Shaping a minibinder for the colicin E5 immunity protein

This site on the bacterial colicin E5 immunity protein poses a mixed chemical problem: a binder must accommodate exposed strand backbone, aromatic rings and loops carrying both kinds of charge.

Target sequence: MNTRVDRNKRYENFILFFELDGNSVMKLSSSAAIDVCKECTRREMYVWRIEGGIWHNPGFEARIDCIWDSCFNPKSNSNPSLEYNNRLAEEFVKEEMDSYDVFIVTIYKENLS

Starting binder, 83 residues: QRHENGPLPEGFDLETAISIRMAIQAAREAGDKAEARRLIIELFSFVREQMGTDDISIEYFPEEAALLLEFEDKEIYIDLTPQ

Structure prediction before any mutation:
């Protein structure tokens, strides 16, 4: 696996999440995290978890009250639409960005990882 | 994919890390947000010094009194609860 994600960097450019395989490891600004959620819908990917906190130049203070988990269950026949799911994730970041300034986005991988 | 958890390096000054964490909590309880932030940065600098590298990702979990260090495809979990 490519290890080109810089663990000491908060990324502002959402495109790098996809180019560097940022799933579950890349620290993103709030605007980048919002754009990742939007782009996931276009790419037909489910956002599965968002974790947020405070960035301390460098270093991440994780906050337990800033965690969003999707209700998506691949074994269920009653899942939210991909668009609705990812909009909830986007709305979560928008609500939390007033208090927190770094986010990690996890997308669902069917043959996971 | 997370790699397996590594042990805390021998000689890591855990007692000092715990002391800094206790000071962070005291600053928060006093409502001194600027001091708490200064101390968190101090904790991160201390960890980098103890690990001998700046090329390390540090995650601090204040509610769990824990640090998670990530470098060289390893994870090291450090419990900062007082002994």
């Amino acid at each position: 696996m490519n290890t080109r994600v810089d663990r000491n960097k908060r990324y502002e450019n959402f495109i790098l999440f996809f180019e560097l395989d940022g799933n579950s490891v890349m620290k993103l600004s709030s605007s980048a995290a919002i754009d990742v959620c939007k782009e996931c819908t276009r790419r037909e990917m489910y956002v599965w978890r968002i974790e947020g906190g405070i960035w301390h130049n460098p270093g991440f203070e994780a906050r337990i009250d800033c965690i969003w988990d999707s209700c998506f269950n691949p074994k269920s026949n009653s899942n939210p639409s991909l668009e609705y799911n990812n909009r909830l994730a986007e709305e979560f970041v928008k609500e939390e960005m007033d208090s927190y300034d770094v986010f990690i986005v996890t997308i669902y991988k069917e043959n996971l990882s | 994919q997370r790699h397996e958890n590594g042990p805390l390096p021998e000689g890591f000054d855990l007692e000092t890390a715990i002391s800094i964490r206790m000071a962070i909590q005291a600053a928060r309880e006093a409502g001194d947000k600027a001091e708490a932030r200064r101390l968190i940065i101090e904790l991160f600098s201390f960890v980098r010094e103890q690990m001998g590298t700046d090329d390390i990702s540090i995650e601090y979990f204040p509610e769990e009194a824990a640090l998670l260090l990530e470098f060289e495809d390893k994870e090291i979990y450090i419990d900062l609860t007082p002994q």

All structures and binding effects here come from prediction, and none from laboratory measurement. Each candidate is compared with the parent sequence, the best design so far. Residues belong to the binder unless marked as the target's.

Q: Assume proline 62 to phenylalanine and aspartate 73 to histidine are introduced. Is binding predicted to drop?

A: Yes, sharply. Loop residue Pro62 rests against target Glu61, while Asp73 has no lasting contact. The candidate has no reliable placement, perhaps because the loop needs compact, rigid proline, though neither mutation is tested alone.

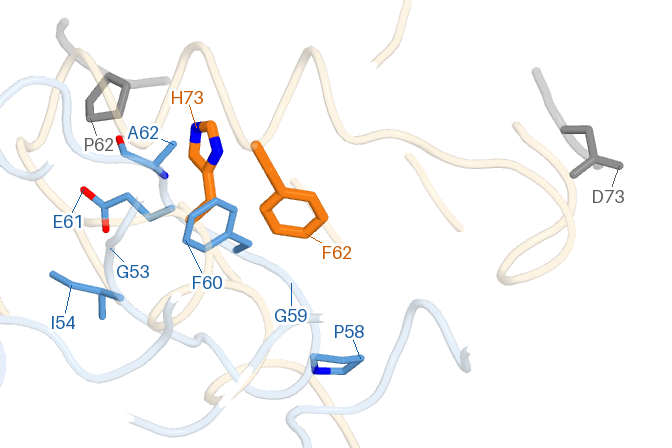
Proline 62 to phenylalanine and aspartate 73 to histidine are overlaid on the parent pose with target Phe60 and Glu61 (old side chains gray, new orange, target blue). Here and below, any dashes link polar atoms that lie close in one sampled model; a bond that most other predictions lack is treated as absent in the text.

Q: Imagine changing only arginine 28 to glutamate and tyrosine 60 to arginine. How would affinity compare?

A: Predicted affinity is far lower. Arg28, in the first helix, forms a salt bridge with target Glu61, and Tyr60, in the first strand, pairs backbones with target Phe60 and Ala62. No dependable complex emerges; repulsion from target Glu61 or loss of the ring could be responsible.

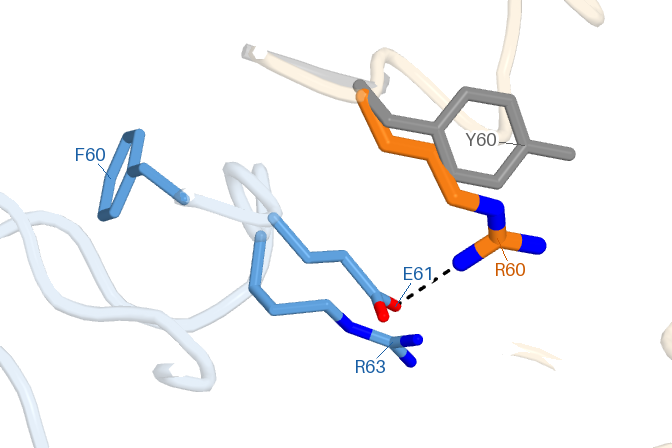
Tyrosine 60 to arginine is shown with target Phe60, Glu61 and Arg63.

Q: Could you tell me whether serine 57 to glutamate is likely to hurt the interaction?

A: No, it is predicted to help. Ser57, on the first strand, lies against target Arg7. Glutamate keeps that contact and adds salt bridges to target Arg7 and Lys27, so charge pairing plausibly explains the gain. This becomes the parent sequence.

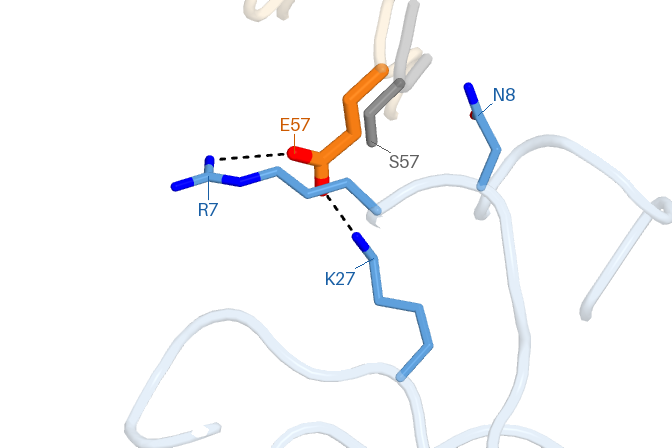
Serine 57 to glutamate is shown with target Arg7, Asn8 and Lys27.

Q: With arginine 37 to aspartate, isoleucine 56 to tyrosine and isoleucine 58 to leucine, is the binder stronger or weaker?

A: Weaker, by prediction. Position 37, in the second helix, still touches target His56 but loses a hydrogen bond to target Trp55's backbone. Loop position 56 loses its backbone bond to target Asn8, while Leu58 preserves strand pairing. Either loss may matter.

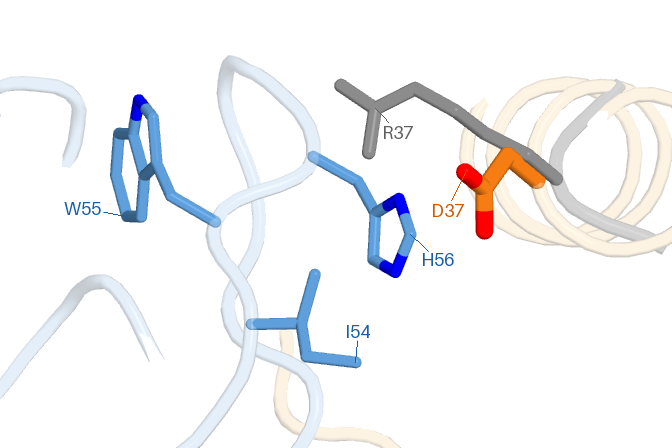
Arginine 37 to aspartate is shown with target Trp55 and His56.

Q: Would arginine 28 to tyrosine make the complex more or less stable?

A: About equally stable in the model, so arginine stays. A hydrogen bond replaces the salt bridge to target Glu61, and a positive charge near target Arg63 disappears, possibly offsetting the loss.

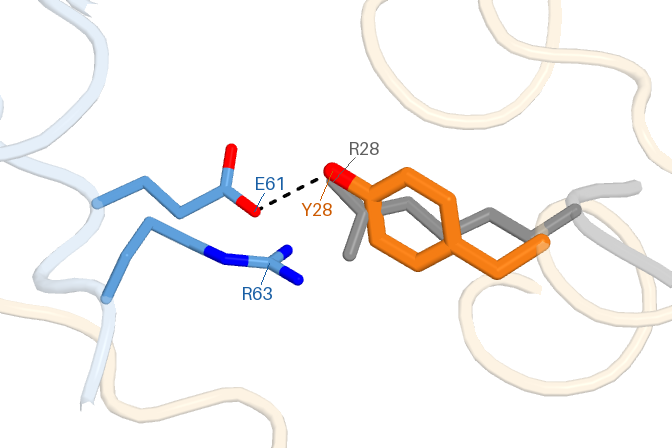
Arginine 28 to tyrosine is shown with target Glu61 and Arg63.

Q: How do glutamate 59 to tyrosine, tyrosine 60 to arginine and glutamate 70 to tryptophan affect recognition?

A: Predicted recognition suffers greatly, leaving the binder's position uncertain. In the parent, Glu59 touches target Phe60, and Glu70, on the second strand, pairs with target Arg7, a salt bridge tryptophan cannot make. Arg60 again accompanies a large drop, which makes it suspect.

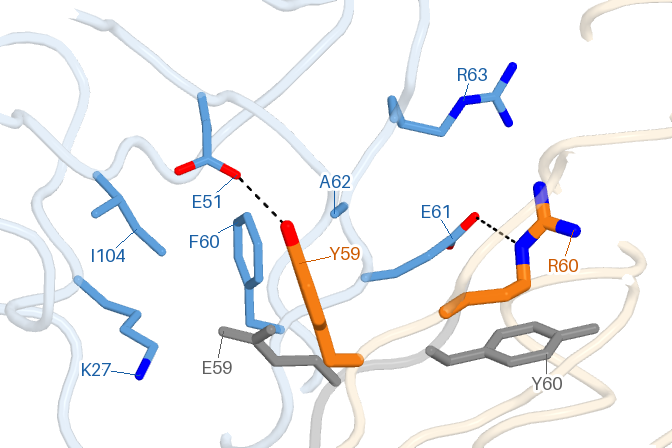
Tyrosine 60 to arginine and glutamate 59 to tyrosine are shown with target Lys27, Phe60 and Glu61.

Q: Assume tyrosine 60 to phenylalanine is introduced. Is binding predicted to drop?

A: No, it is predicted to stay level, and tyrosine remains. Backbone bonds to target Phe60 and Ala62 survive, while contact with target Glu61 goes. The hydroxyl appears dispensable.

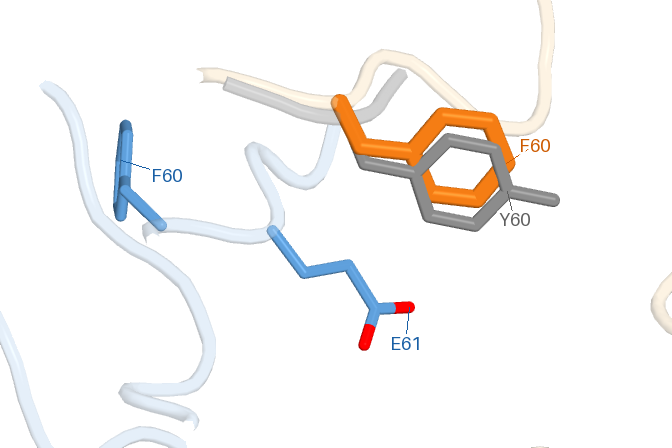
Tyrosine 60 to phenylalanine is shown with target Phe60 and Glu61.

Q: Imagine changing glutamate 57 to glycine, glutamate 59 to serine and phenylalanine 61 to tyrosine. How would affinity compare?

A: Predicted affinity is higher, and all three mutations enter the parent sequence. Gly57 gives up glutamate's salt bridges, but Glu70 gains one with target Lys27. Positions 59 and 61 still meet target Phe60 and Ala62, respectively. Less crowding of negative charges may help, though the contacts offer no clear explanation.

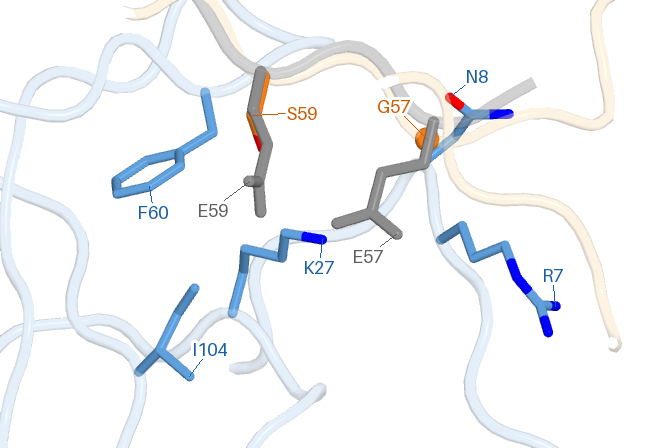
Glutamate 57 to glycine and glutamate 59 to serine are shown with target Arg7, Lys27 and Phe60.

Q: Are isoleucine 41 to threonine and isoleucine 58 to serine likely to hurt the interaction?

A: Yes, the predicted harm is severe. Ile41, in the second helix, touches target His56, and Ile58 pairs backbones with target Phe60. The candidate cannot be placed reliably; smaller, polar side chains may undermine the packing that supports helix and strand.

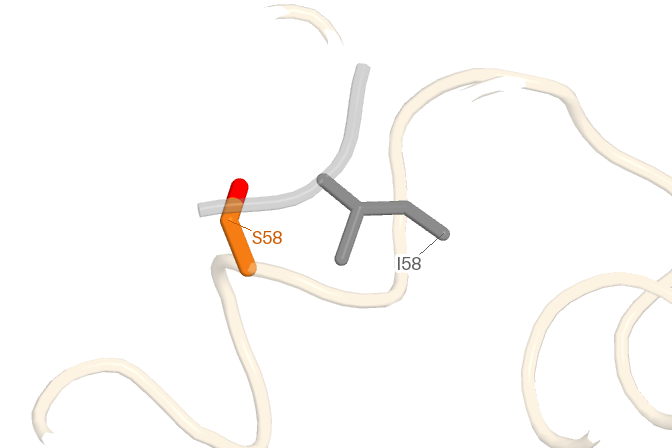
Isoleucine 58 to serine is overlaid on the parent pose.

Q: Would you call the binder stronger or weaker after arginine 37 to tyrosine?

A: Neither; computed binding is comparable, and the parent stands. Both side chains lie against target His56, suggesting that this contact needs no positive charge.

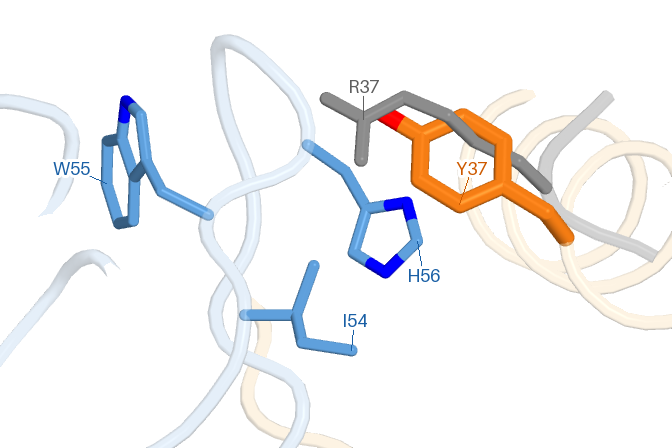
Arginine 37 to tyrosine is shown with target Trp55 and His56.

Q: Would arginine 37 to histidine, isoleucine 40 to tyrosine and proline 62 to tryptophan make the complex more or less stable?

A: Much less stable, by prediction, with no trustworthy arrangement. Arg37 and Ile40 meet target His56, and Pro62 meets target Glu61. The new rings may crowd these contacts, but their separate effects are unknown.

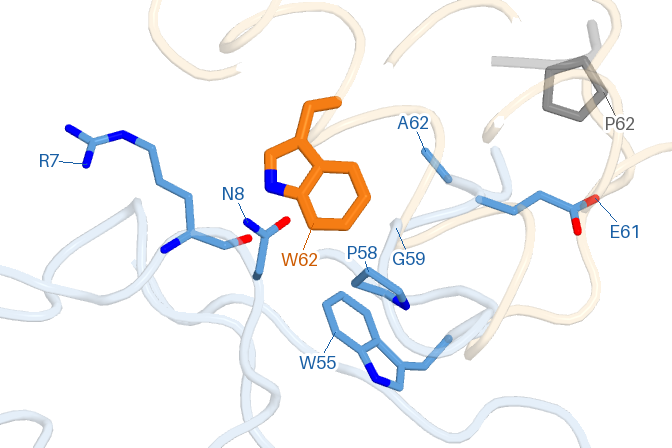
Proline 62 to tryptophan is overlaid on the parent pose with target Glu61 and Ala62.

Q: Could you explain how glycine 57 to serine, tyrosine 60 to phenylalanine and phenylalanine 71 to proline affect recognition?

A: Modelled recognition suffers. Ser57 gains a hydrogen bond to target Lys27, but Glu70 loses its salt bridge there. Phe60 keeps the strand pairing and is neutral alone in an earlier parent, so suspicion falls on that exchange or on proline constraining the loop near target Arg7.

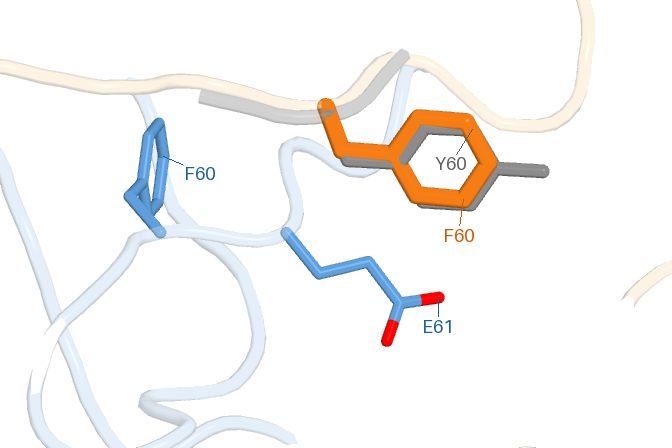
Tyrosine 60 to phenylalanine is shown in this candidate with target Phe60 and Glu61.

Q: Assume arginine 37 to serine and isoleucine 56 to serine are introduced. Is binding predicted to drop?

A: No, it is predicted to rise, and both join the parent sequence. Ser37 replaces packing against target His56 with a hydrogen bond, while Ser56 only grazes target Arg7 and Asn8. A small hydroxyl may suit histidine's polar ring, although either mutation could contribute.

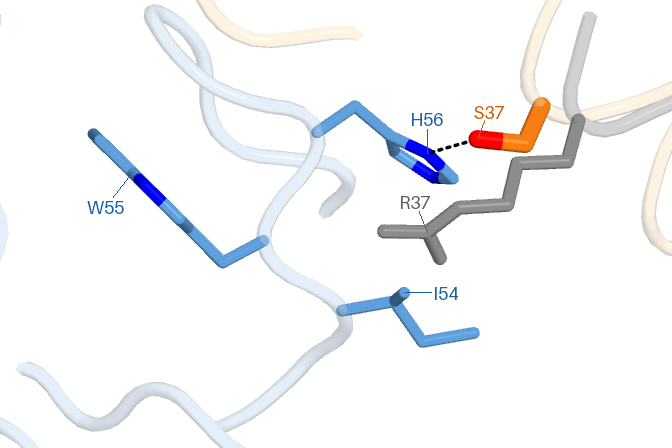
Arginine 37 to serine is shown with target Trp55 and His56.

Q: Imagine changing only arginine 48 to leucine and phenylalanine 71 to lysine. How would affinity compare?

A: Expected affinity is much lower, with no convincing placement. Arg48, in the second helix, hydrogen-bonds to target Asn8, which leucine's side chain cannot do. Phe71 merely brushes target Arg7 but might support the binder's fold.

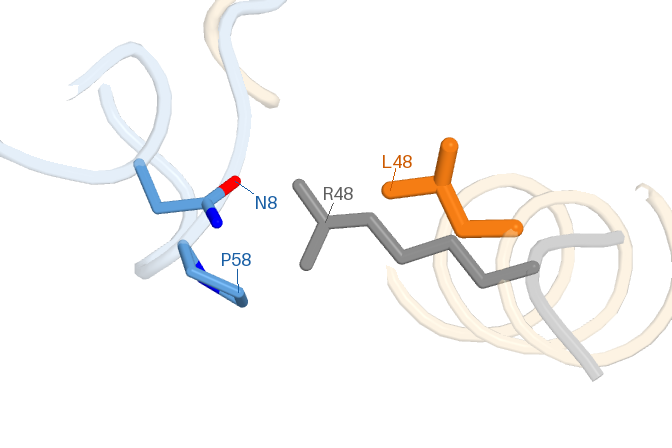
Arginine 48 to leucine is overlaid on the parent pose with target Asn8 and Pro58.

Q: Are serine 37 to leucine and phenylalanine 71 to aspartate likely to hurt the interaction?

A: Yes, predicted binding falls steeply, and the arrangement becomes uncertain. Leucine cannot keep serine's bond to target His56. Yet position 37 tolerates larger residues, so placing a charge at 71 may also matter.

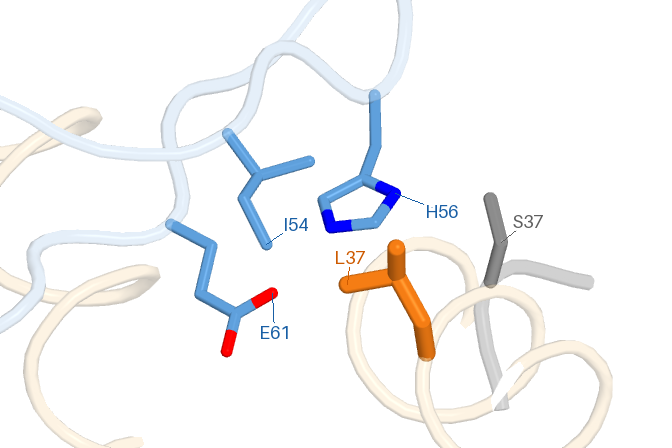
Serine 37 to leucine is overlaid on the parent pose with target Ile54 and His56.

Q: Does serine 56 to phenylalanine give a stronger or weaker binder?

A: Neither, in the model, so serine stays. Phe56's backbone bonds to target Asn8 and Asp55 gains a salt bridge with target Arg4, while Ser59 loses contact with target Phe60. These changes may cancel.

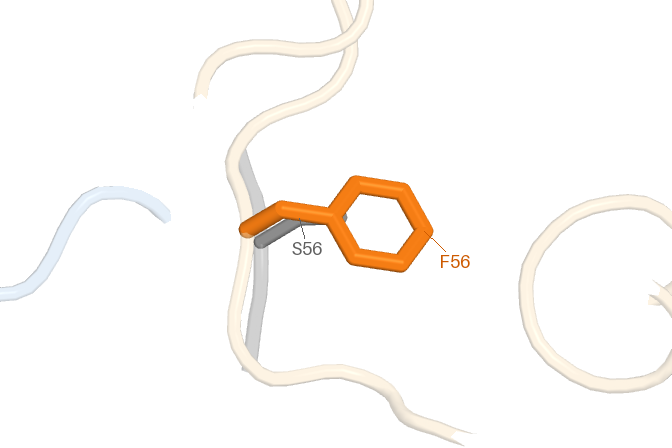
Serine 56 to phenylalanine is shown close up.

Q: Would glycine 57 to asparagine, serine 59 to methionine and tyrosine 60 to isoleucine make the complex more or less stable?

A: Less stable, as computed. Asn57 hydrogen-bonds to target Arg7, Lys27 and the Val25 backbone, and Met59 extends its packing to target Ala62 and Ile104. Ile60 keeps its backbone bonds, but the binder shifts, breaking those from Ile58 to target Phe60 and Asp54 to target Asn8. The added contacts apparently cannot compensate.

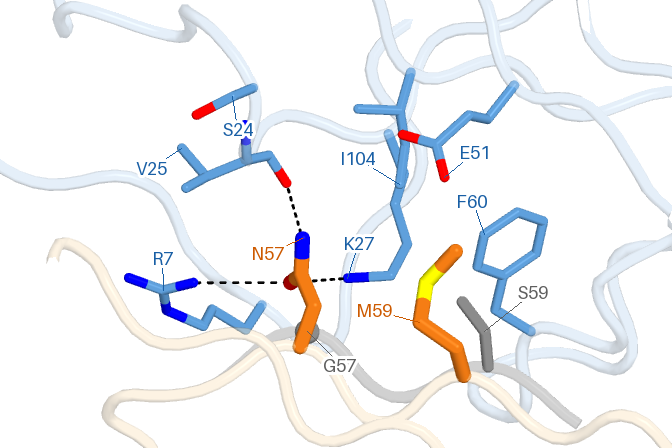
Glycine 57 to asparagine and serine 59 to methionine are shown with target Arg7, Val25, Lys27 and Ile104, with the parent overlaid on the new pose.

The best design carries Ser37, Ser56, Gly57, Ser59 and Tyr61, and is predicted to bind far better than the start.

Final sequence: QRHENGPLPEGFDLETAISIRMAIQAAREAGDKAEASRLIIELFSFVREQMGTDDSGISYYPEEAALLLEFEDKEIYIDLTPQ

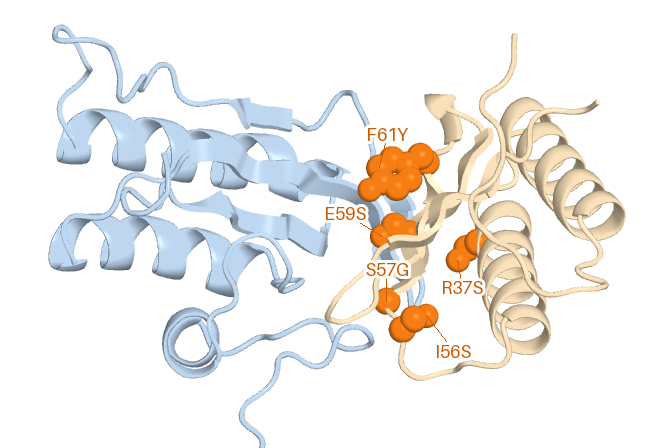
The final complex shows the target in pale blue, the binder in pale orange and mutated side chains as orange spheres.

The predictions favor a strand whose backbone at 58 and 60 pairs with target Phe60 and Ala62, with isoleucine at 58 and an aromatic ring at 60. Beside it, small residues at 56, 57 and 59 do well in combination. Target His56 appears to suit a hydroxyl at 37 and hydrophobic side chains at 40 and 41. Hydrogen-bond donors at 28 and 48 serve target Glu61 and Asn8, while glutamates at 63, 70 and 72 meet target Arg63, Lys27 and Arg4.

The predictions disfavor arginine at 60, large rings at 62, polar replacements at 41 and 58, and loss of Arg48 or Phe71, though each warning rests on combined mutations. Extra side-chain contacts seem a poor trade when they cost backbone pairing.